An aspartate on a helix of the bacterial S-adenosylmethionine tRNA ribosyltransferase is the most distinctive residue of this site: in the starting complex, both charged and nonpolar side chains of the binder gather around it. Beside it lie a patch of leucines and loops bearing further acidic residues. The binder is a 126-residue nanobody. Every structure and binding effect described here comes from computation, with nothing measured.

Target sequence: MMSESGTEPGAAIPRSPETAETTETPDLRDRAAASIRDLLRQRNGKTICPSETARAIGGDDWRDLMPLVRDVAAGLVDQGQVIVQQKCKTVDIAAARGPIRLAPGPTLNGTTSND

Starting nanobody: QVQLVESGGGLVQAGDSLRLSCAASGRTDSIFTMAWFRQAPGKEREFVAAIRVYIGRTYYADSVRGRFTISKDNAKNTVNLRMNSLKSEDTAIYYCAAIFNLVRSGTYEASNVDYWGQGTQVTVSS

Computed backbone of the complex, before any changes:
Amino acid sequence: MMSESGTEPGAAIPRSPETAETTETPDLRDRAAASIRDLLRQRNGKTICPSETARAIGGDDWRDLMPLVRDVAAGLVDQGQVIVQQKCKTVDIAAARGPIRLAPGPTLNGTTSND
Amino acid sequence: QVQLVESGGGLVQAGDSLRLSCAASGRTDSIFTMAWFRQAPGKEREFVAAIRVYIGRTYYADSVRGRFTISKDNAKNTVNLRMNSLKSEDTAIYYCAAIFNLVRSGTYEASNVDYWGQGTQVTVSS
């Protein structure tokens, strides 16, 4: 009895900004979080540098994104999805100085509210 | 959702200075760039100045460079536009703007803006 075809045309009207098909594009923080999670999942347990995310989402402007990426990483740490390492040791991102690495946290691949 | 509230507009004489402020509230951690645009009667909104709030890098339209200064203050959710040496052609409604996404190297257009303030009128009489 269900019809899958003939979708209503209500989503086809362009909006004034950018003529996007749907609602707004993900903001830069959301893109950074997705990039961090995706890169970590692809690395099979290995670490990444925050600059890898900055470059992936920011191109030539990547250096200006580094503070945002670090702030996003801190939020992911709070959620258990990421841990921060220096010299192969887990550190507190707020206290760390110098280059850091991001590693998978306990909740990256599971146990997120999918009970 | 972000709300932007401008203040500081008014009537001034050519050559005077004026300071606009924009207070942001809501999801302010999503804001990468704060900017000012302006719209004179019968014209489109045009870019005036922007600041990438995480690092403080600033950008200016050629028409205001050297006269206007955008800055963020210690309240961190407020940006200011100090306008010196005002001219009659600076008369416009000035809009605060929040931009969530990266816009390359200072090339700001109204279509980049995610949230607008209500605007504040600046009138420069001769």

Numbering runs sequentially along each chain, without an antibody scheme. Target residues are always labelled as such, and all others belong to the binder.

Initially, Arg52 and Arg57 of CDR2 form salt bridges with that aspartate, target Asp64, while Tyr54 and Ile55 rest against target Pro67. Phe32 of CDR1 and Leu102 of CDR3 cover target Leu28 and Leu65. Each mutant is made from, and compared with, the best design so far, called the incumbent.

When S111Y is applied, contact with the target should persist about unchanged. Neither serine nor tyrosine at this CDR3 position makes lasting contact. The pose shifts, but the added ring finds no partner, and the starting design remains the incumbent.

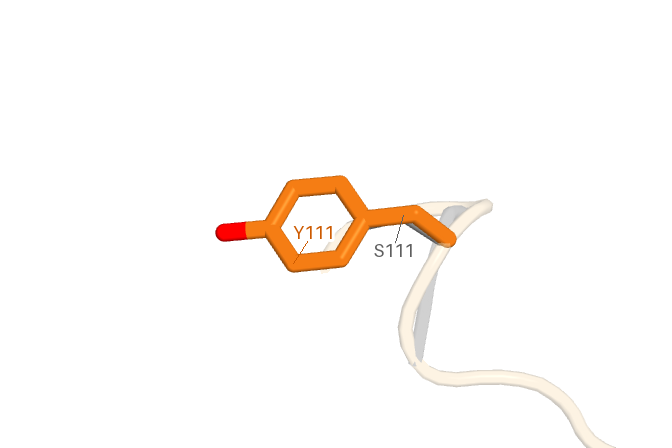
S111Y, with the old binder laid onto the new pose and no target residue near enough to draw; close-ups show old side chains in gray, new ones in orange and target residues in blue. Dashes in these pictures mark polar contacts in a single prediction; a bond that most other predictions lack is treated as absent in the text.

The predicted outcome of R57L/L102D is a greatly destabilized complex. In the incumbent, Arg57 pairs with target Asp64, and Leu102 lies against target Leu28, Gly58, Asp61 and Leu65. The mutant cannot be placed reliably, so its contacts are unknown. Removing a salt bridge could be costly, as could putting a carboxylate among leucines and beside another acid, and the two effects cannot be separated.

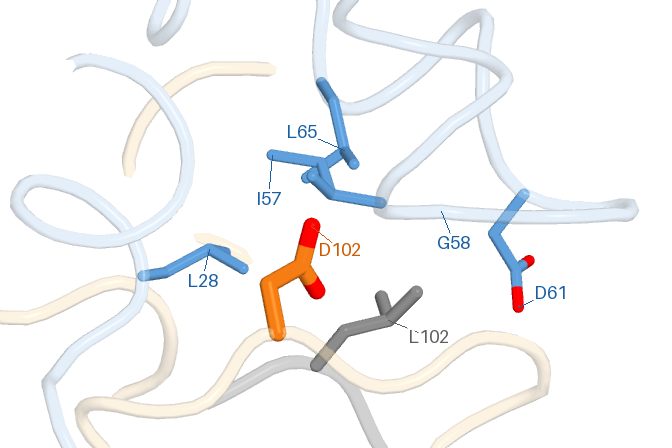
L102D laid onto the earlier pose, with target Leu28, Gly58, Asp61 and Leu65.

From what the model says, R104K likely has little effect on binding. Arg104 in CDR3 only grazes target Asp61, and lysine does the same, although the pose shifts. The charge is conserved at a marginal contact, which probably explains the tie. Arginine stays.

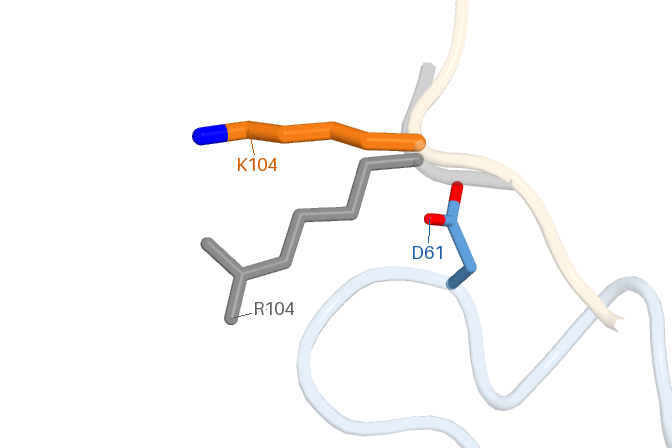
R104K near target Asp61, with the old binder laid onto the new pose.

Taken alone, the S105R mutant is predicted to bind about as tightly as the incumbent. Ser105 in CDR3 hardly reaches target Asp61, whereas arginine gives a salt bridge to target Asp60 and a backbone hydrogen bond with target Asp61. However, the pose moves and Phe32 loses contact with target Asp64. Gain and loss may cancel, or the new ion pair may add little because both charges must shed water. The substitution is not kept.

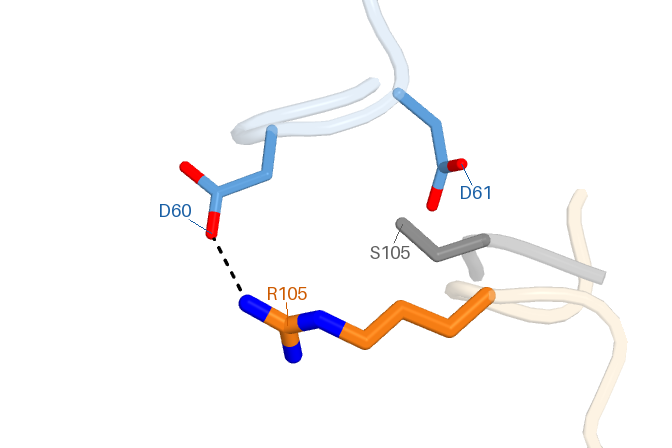
S105R with target Asp60 and Asp61.

Per the model, F32H/L102I/S105D probably impairs recognition of the target severely. Phe32 had been nestled against target Leu28, Asp64, Leu65 and Leu68, with Leu102 on the same patch, and no dependable pose emerges for the mutant. Histidine is more polar than phenylalanine, isoleucine branches closer to the backbone than leucine, and Asp105 would bring negative charge near target Asp61. Any of these could contribute.

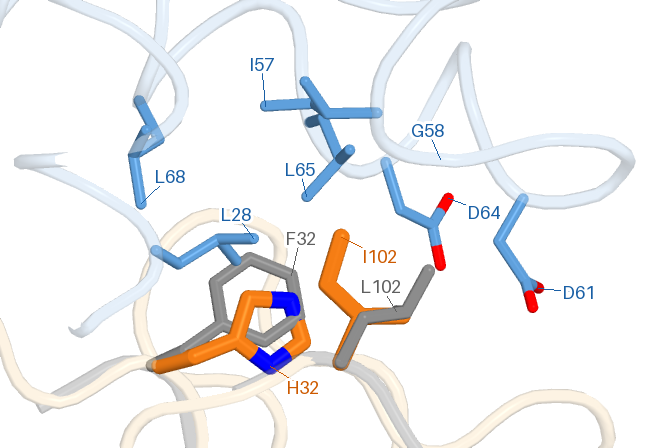
F32H and L102I laid onto the earlier pose, with target Leu28, Asp61, Asp64, Leu65 and Leu68.

When D29Q/V53L is applied, contact with the target is expected to strengthen, and this mutant becomes the incumbent. In CDR1, Asp29 had formed a salt bridge with target Arg29, which Gln29 merely brushes. Position 53 in CDR2 has no stable contact before or after. Elsewhere, Tyr54 gains a hydrogen bond to target Asp71, and Phe32 comes away from target Asp64. A small adjustment of the loops may outweigh the lost salt bridge, but neither substitution can be credited alone.

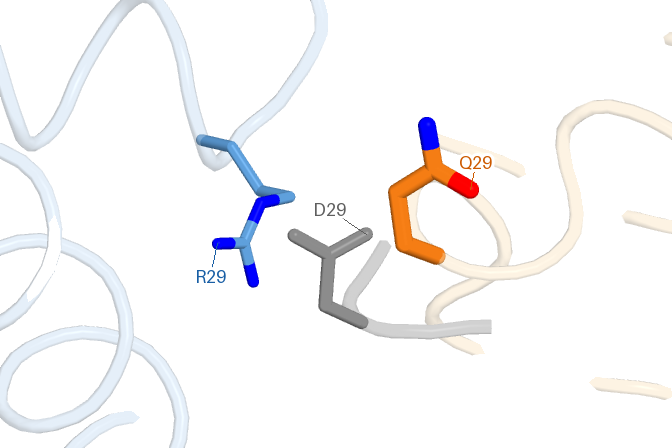
D29Q beside target Arg29.

The computed outcome of R104K on this new background is an essentially unchanged complex. Arginine skims target Asp60 and Asp61, and lysine skims only the latter. Such glancing contacts seem too weak to distinguish the two cations, and Arg104 again stays.

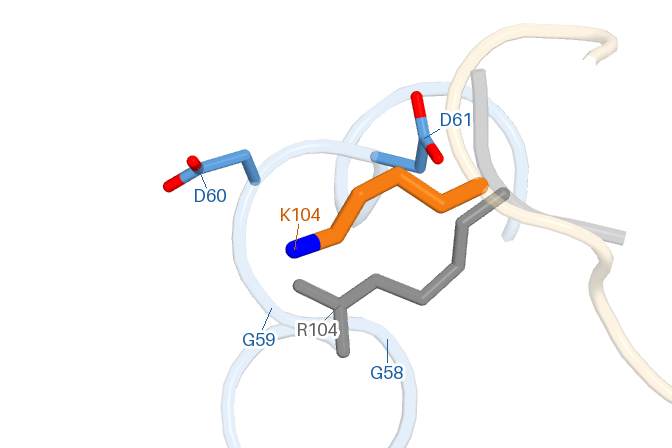
R104K with target Gly58, Gly59, Asp60 and Asp61.

From what the model says, L102P likely diminishes binding sharply. Leu102 in the incumbent fits against target Gly58, Asp61 and Leu65, while the mutant has no trustworthy pose. This single substitution shows that the position is sensitive. Proline both shortens the nonpolar reach and constrains the backbone, so the cause could be lost packing, a distorted CDR3, or both.

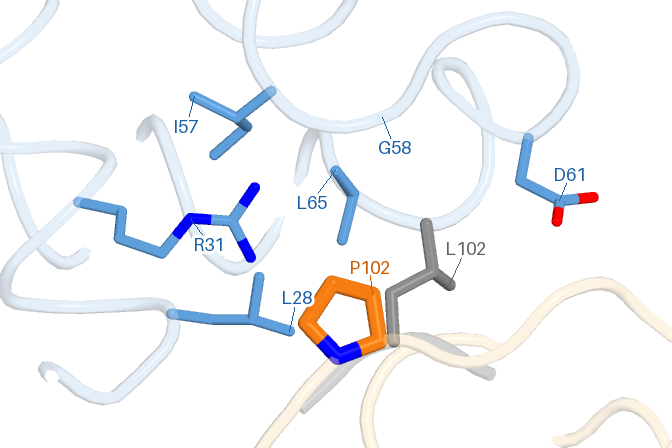
L102P laid onto the earlier pose, with target Leu28, Gly58, Asp61 and Leu65.

On its own, F32L is predicted to bind the target far less tightly than the incumbent. The Phe32 ring spans target Leu28, Leu65 and Leu68, and with leucine the binding geometry becomes uncertain. Being hydrophobic is apparently not enough here. A broad, flat ring probably covers this patch in a way that a smaller, branched side chain cannot.

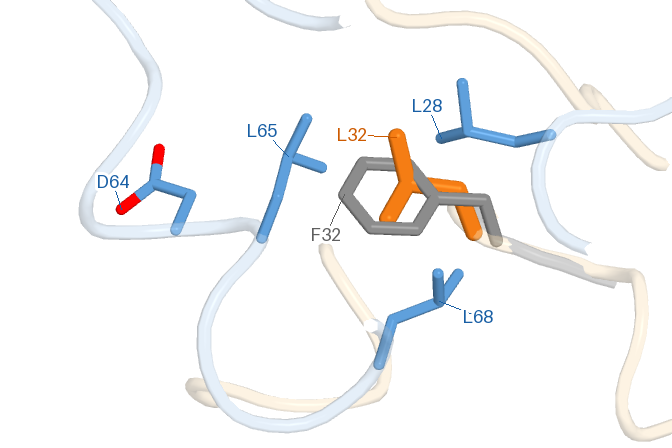
F32L with target Leu28, Asp64, Leu65 and Leu68.

Per the model, N101M probably enhances recognition of the target, and it is carried forward. Asn101 in CDR3 made hydrogen bonds in the starting design, but by now it sits only loosely near target Pro26, Asp27, Leu28 and Arg31. Methionine settles closely against all of them. Its long, flexible side chain plausibly fills space that asparagine leaves open, and it costs less to remove from water than an amide.

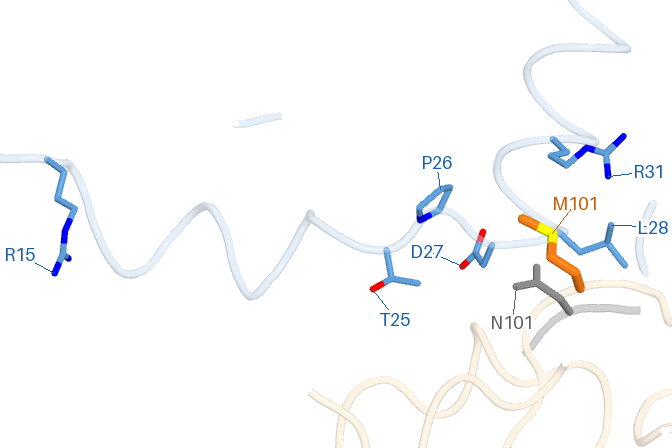
N101M with target Pro26, Asp27, Leu28 and Arg31.

When T33S/I55V/N112D is applied, predicted binding strengthens, and all three substitutions pass into the incumbent. Val55 lies against target Asp64 and Pro67, just as Ile55 did. Position 33 in CDR1 and position 112 in CDR3 make no persistent contact in either form. The contacts do not explain this gain.

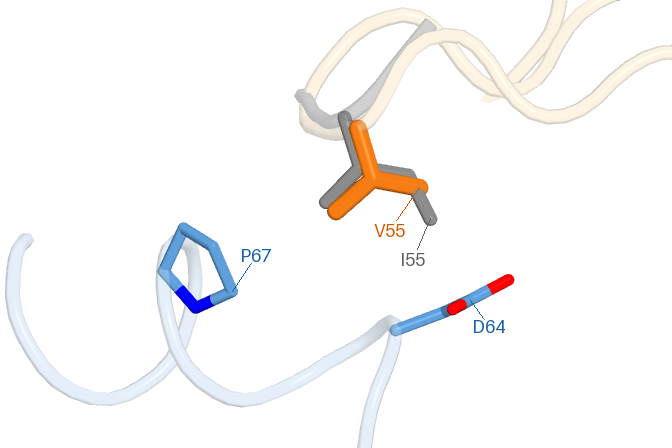
I55V with target Asp64 and Pro67.

The modelled outcome of V55A is a complex about as stable as before. Alanine keeps the contact with target Asp64 but no longer reaches target Pro67. That contact seems to contribute little, perhaps because Tyr54 also covers the proline. The incumbent retains Val55.

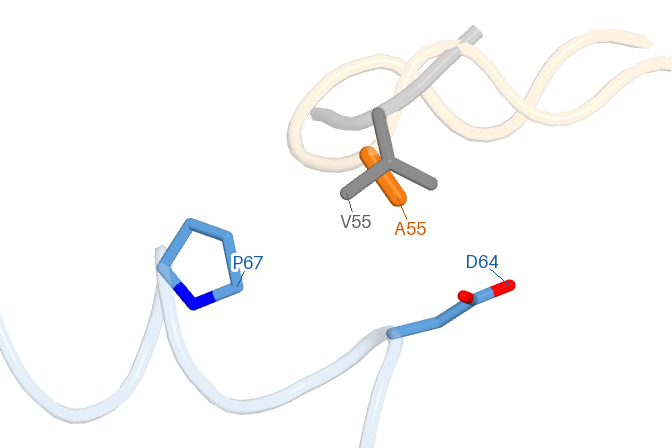
V55A with target Asp64 and Pro67.

From what the model says, S30R/R52K likely diminishes binding greatly. Ser30 in CDR1 had hydrogen bonded to target Asp27, and Arg30 now forms salt bridges with target Glu24 and Asp27 and a hydrogen bond to the backbone of target Thr25. Yet the binder's Arg27 loses its own links to target Thr25 and Asp27, so one arginine may simply displace another. Meanwhile, Lys52 holds target Asp64 but lacks the bridge that Arg52 made to target Asp61, and Arg57 loses its packing against target Asp64. Arginine's broad guanidinium group may span neighbouring carboxylates better than lysine's amine, though neither substitution is tested separately.

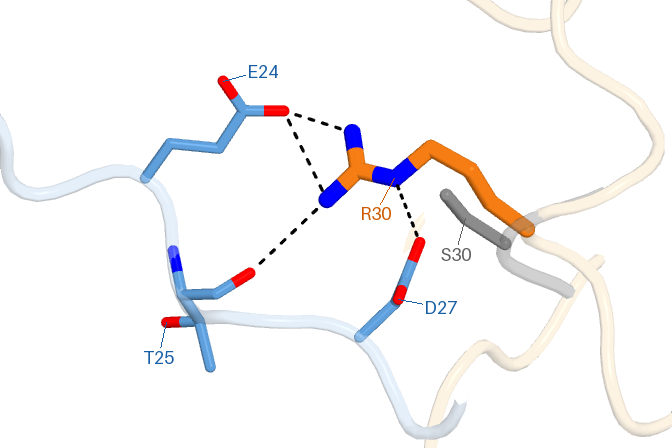
S30R with target Glu24, Thr25 and Asp27.

Taken as a whole, the Q29D/F32Y mutant may well match the incumbent in predicted affinity, and it is not adopted. Residue 29 stays at the fringe of target Arg29, so restoring aspartate does not restore the original salt bridge. Tyr32 still covers target Leu28, Leu65 and Leu68 and adds a hydrogen bond to the backbone of target Asp64. Set beside F32L, this suggests that the six-membered aromatic ring is what counts, with no evident benefit from the hydroxyl.

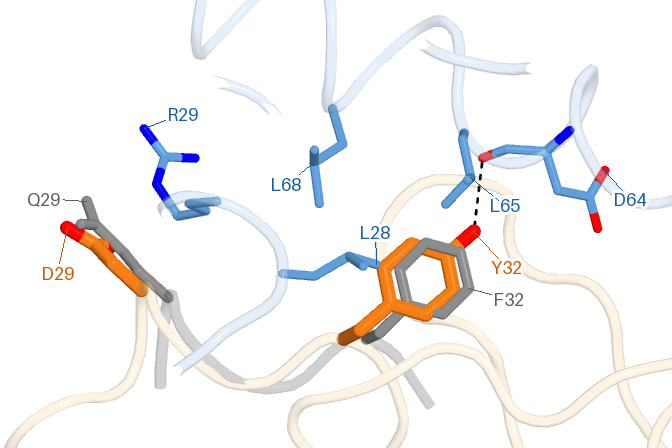
Q29D and F32Y with target Leu28, Arg29, Asp64, Leu65 and Leu68.

Per the model, S30Y/R52D probably impairs recognition of the target badly. The incumbent uses Ser30 to engage target Asp27, and Arg52 to bridge target Asp61 and Asp64, while the mutant yields no credible arrangement. Reversing the charge at position 52 would turn attraction into repulsion, a likely cause, although a bulky Tyr30 could also crowd the target loop.

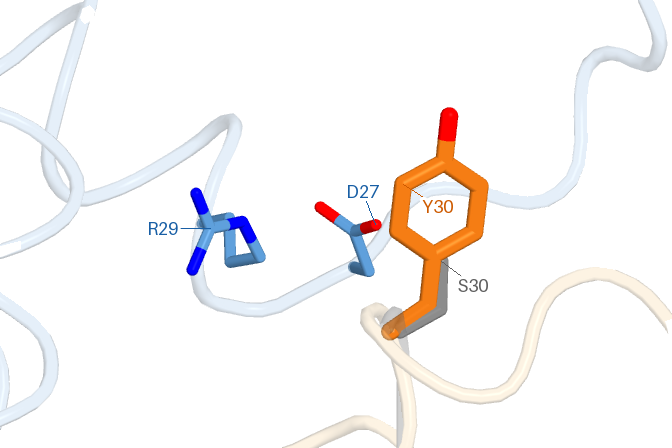
S30Y laid onto the earlier pose, with target Asp27 and Arg29.

When R52Y/V55P/Y115L is applied, contact with the target is expected to weaken drastically. With no reliable pose, we can reason only from the old contacts. Tyr52 lacks the charge that paired with target Asp61 and Asp64, Pro55 may bend CDR2 where it meets target Pro67, and Leu115 in CDR3 has no hydroxyl to offer target Thr25, which Tyr115 had hydrogen bonded. Their shares of the loss are unknown.

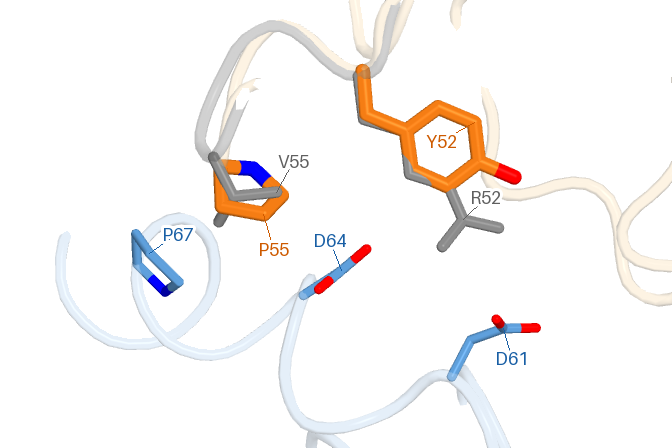
R52Y and V55P laid onto the earlier pose, with target Asp61, Asp64 and Pro67.

The predicted outcome of V55T/L102A is a much less stable complex, whose structure is left uncertain. Alanine is probably too short to replace Leu102 against target Gly58, Asp61 and Leu65. Since position 55 tolerates alanine, and every mutant altering Leu102 fares poorly, L102A is the stronger suspect. Still, a polar Thr55 beside target Pro67 could add to the cost.

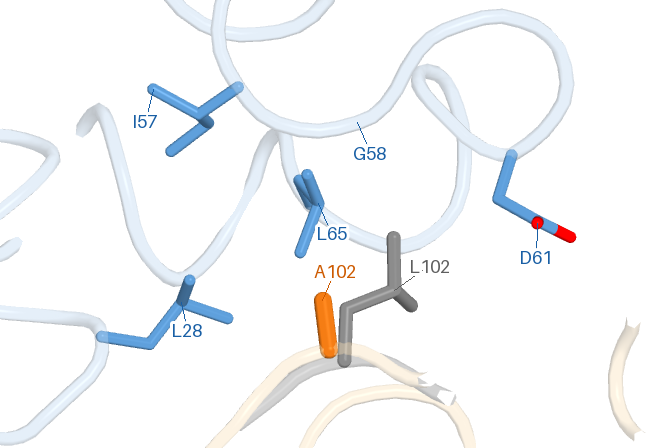
L102A laid onto the earlier pose, with target Leu28, Gly58, Asp61 and Leu65.

The best design overall is therefore D29Q/T33S/V53L/I55V/N101M/N112D. It is predicted to bind far better than the starting nanobody, and its interface is modelled with confidence.

Final nanobody: QVQLVESGGGLVQAGDSLRLSCAASGRTQSIFSMAWFRQAPGKEREFVAAIRLYVGRTYYADSVRGRFTISKDNAKNTVNLRMNSLKSEDTAIYYCAAIFMLVRSGTYEASDVDYWGQGTQVTVSS

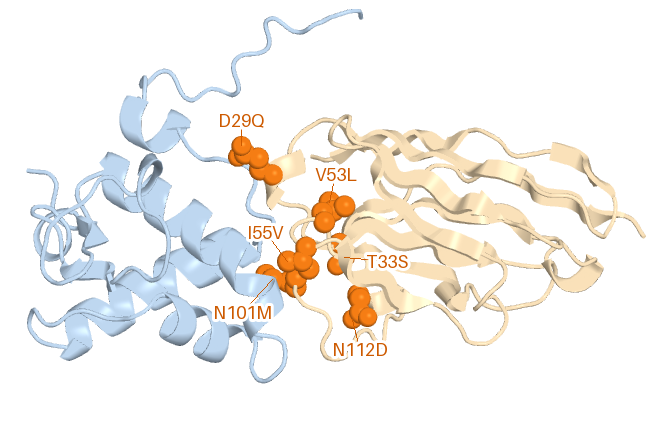
The whole final complex, with the target in pale blue, the binder in pale orange and side chains that differ from the start as orange spheres.

For this target, the predictions favor a nonpolar centre flanked by positive charge. The centre calls for a phenylalanine or tyrosine ring at position 32 over target Leu28, Leu65 and Leu68, and for leucine at 102 against target Gly58, Asp61 and Leu65. Methionine at 101, lying along target Pro26 to Leu28 and against target Arg31, is the only gain traced to a single substitution. On one flank, Arg52 and Arg57 meet the acidic patch of target Asp61 and Asp64, while Tyr54 covers target Pro67 and Leu68 and a small nonpolar residue suffices at 55. On the other, Arg27, Ser30, Phe100 and Tyr115 hold the loop around target Thr25 and Asp27.

The predictions argue against leucine at 32 and proline at 102. Less directly, since the evidence comes from combined substitutions, they also disfavor other replacements of Leu102 and the loss of arginine at 52 or 57. The substitutions tried alone at the peripheral positions 104, 105 and 111 bring no predicted gain, and a new salt bridge is best judged together with the contacts that disappear when it forms.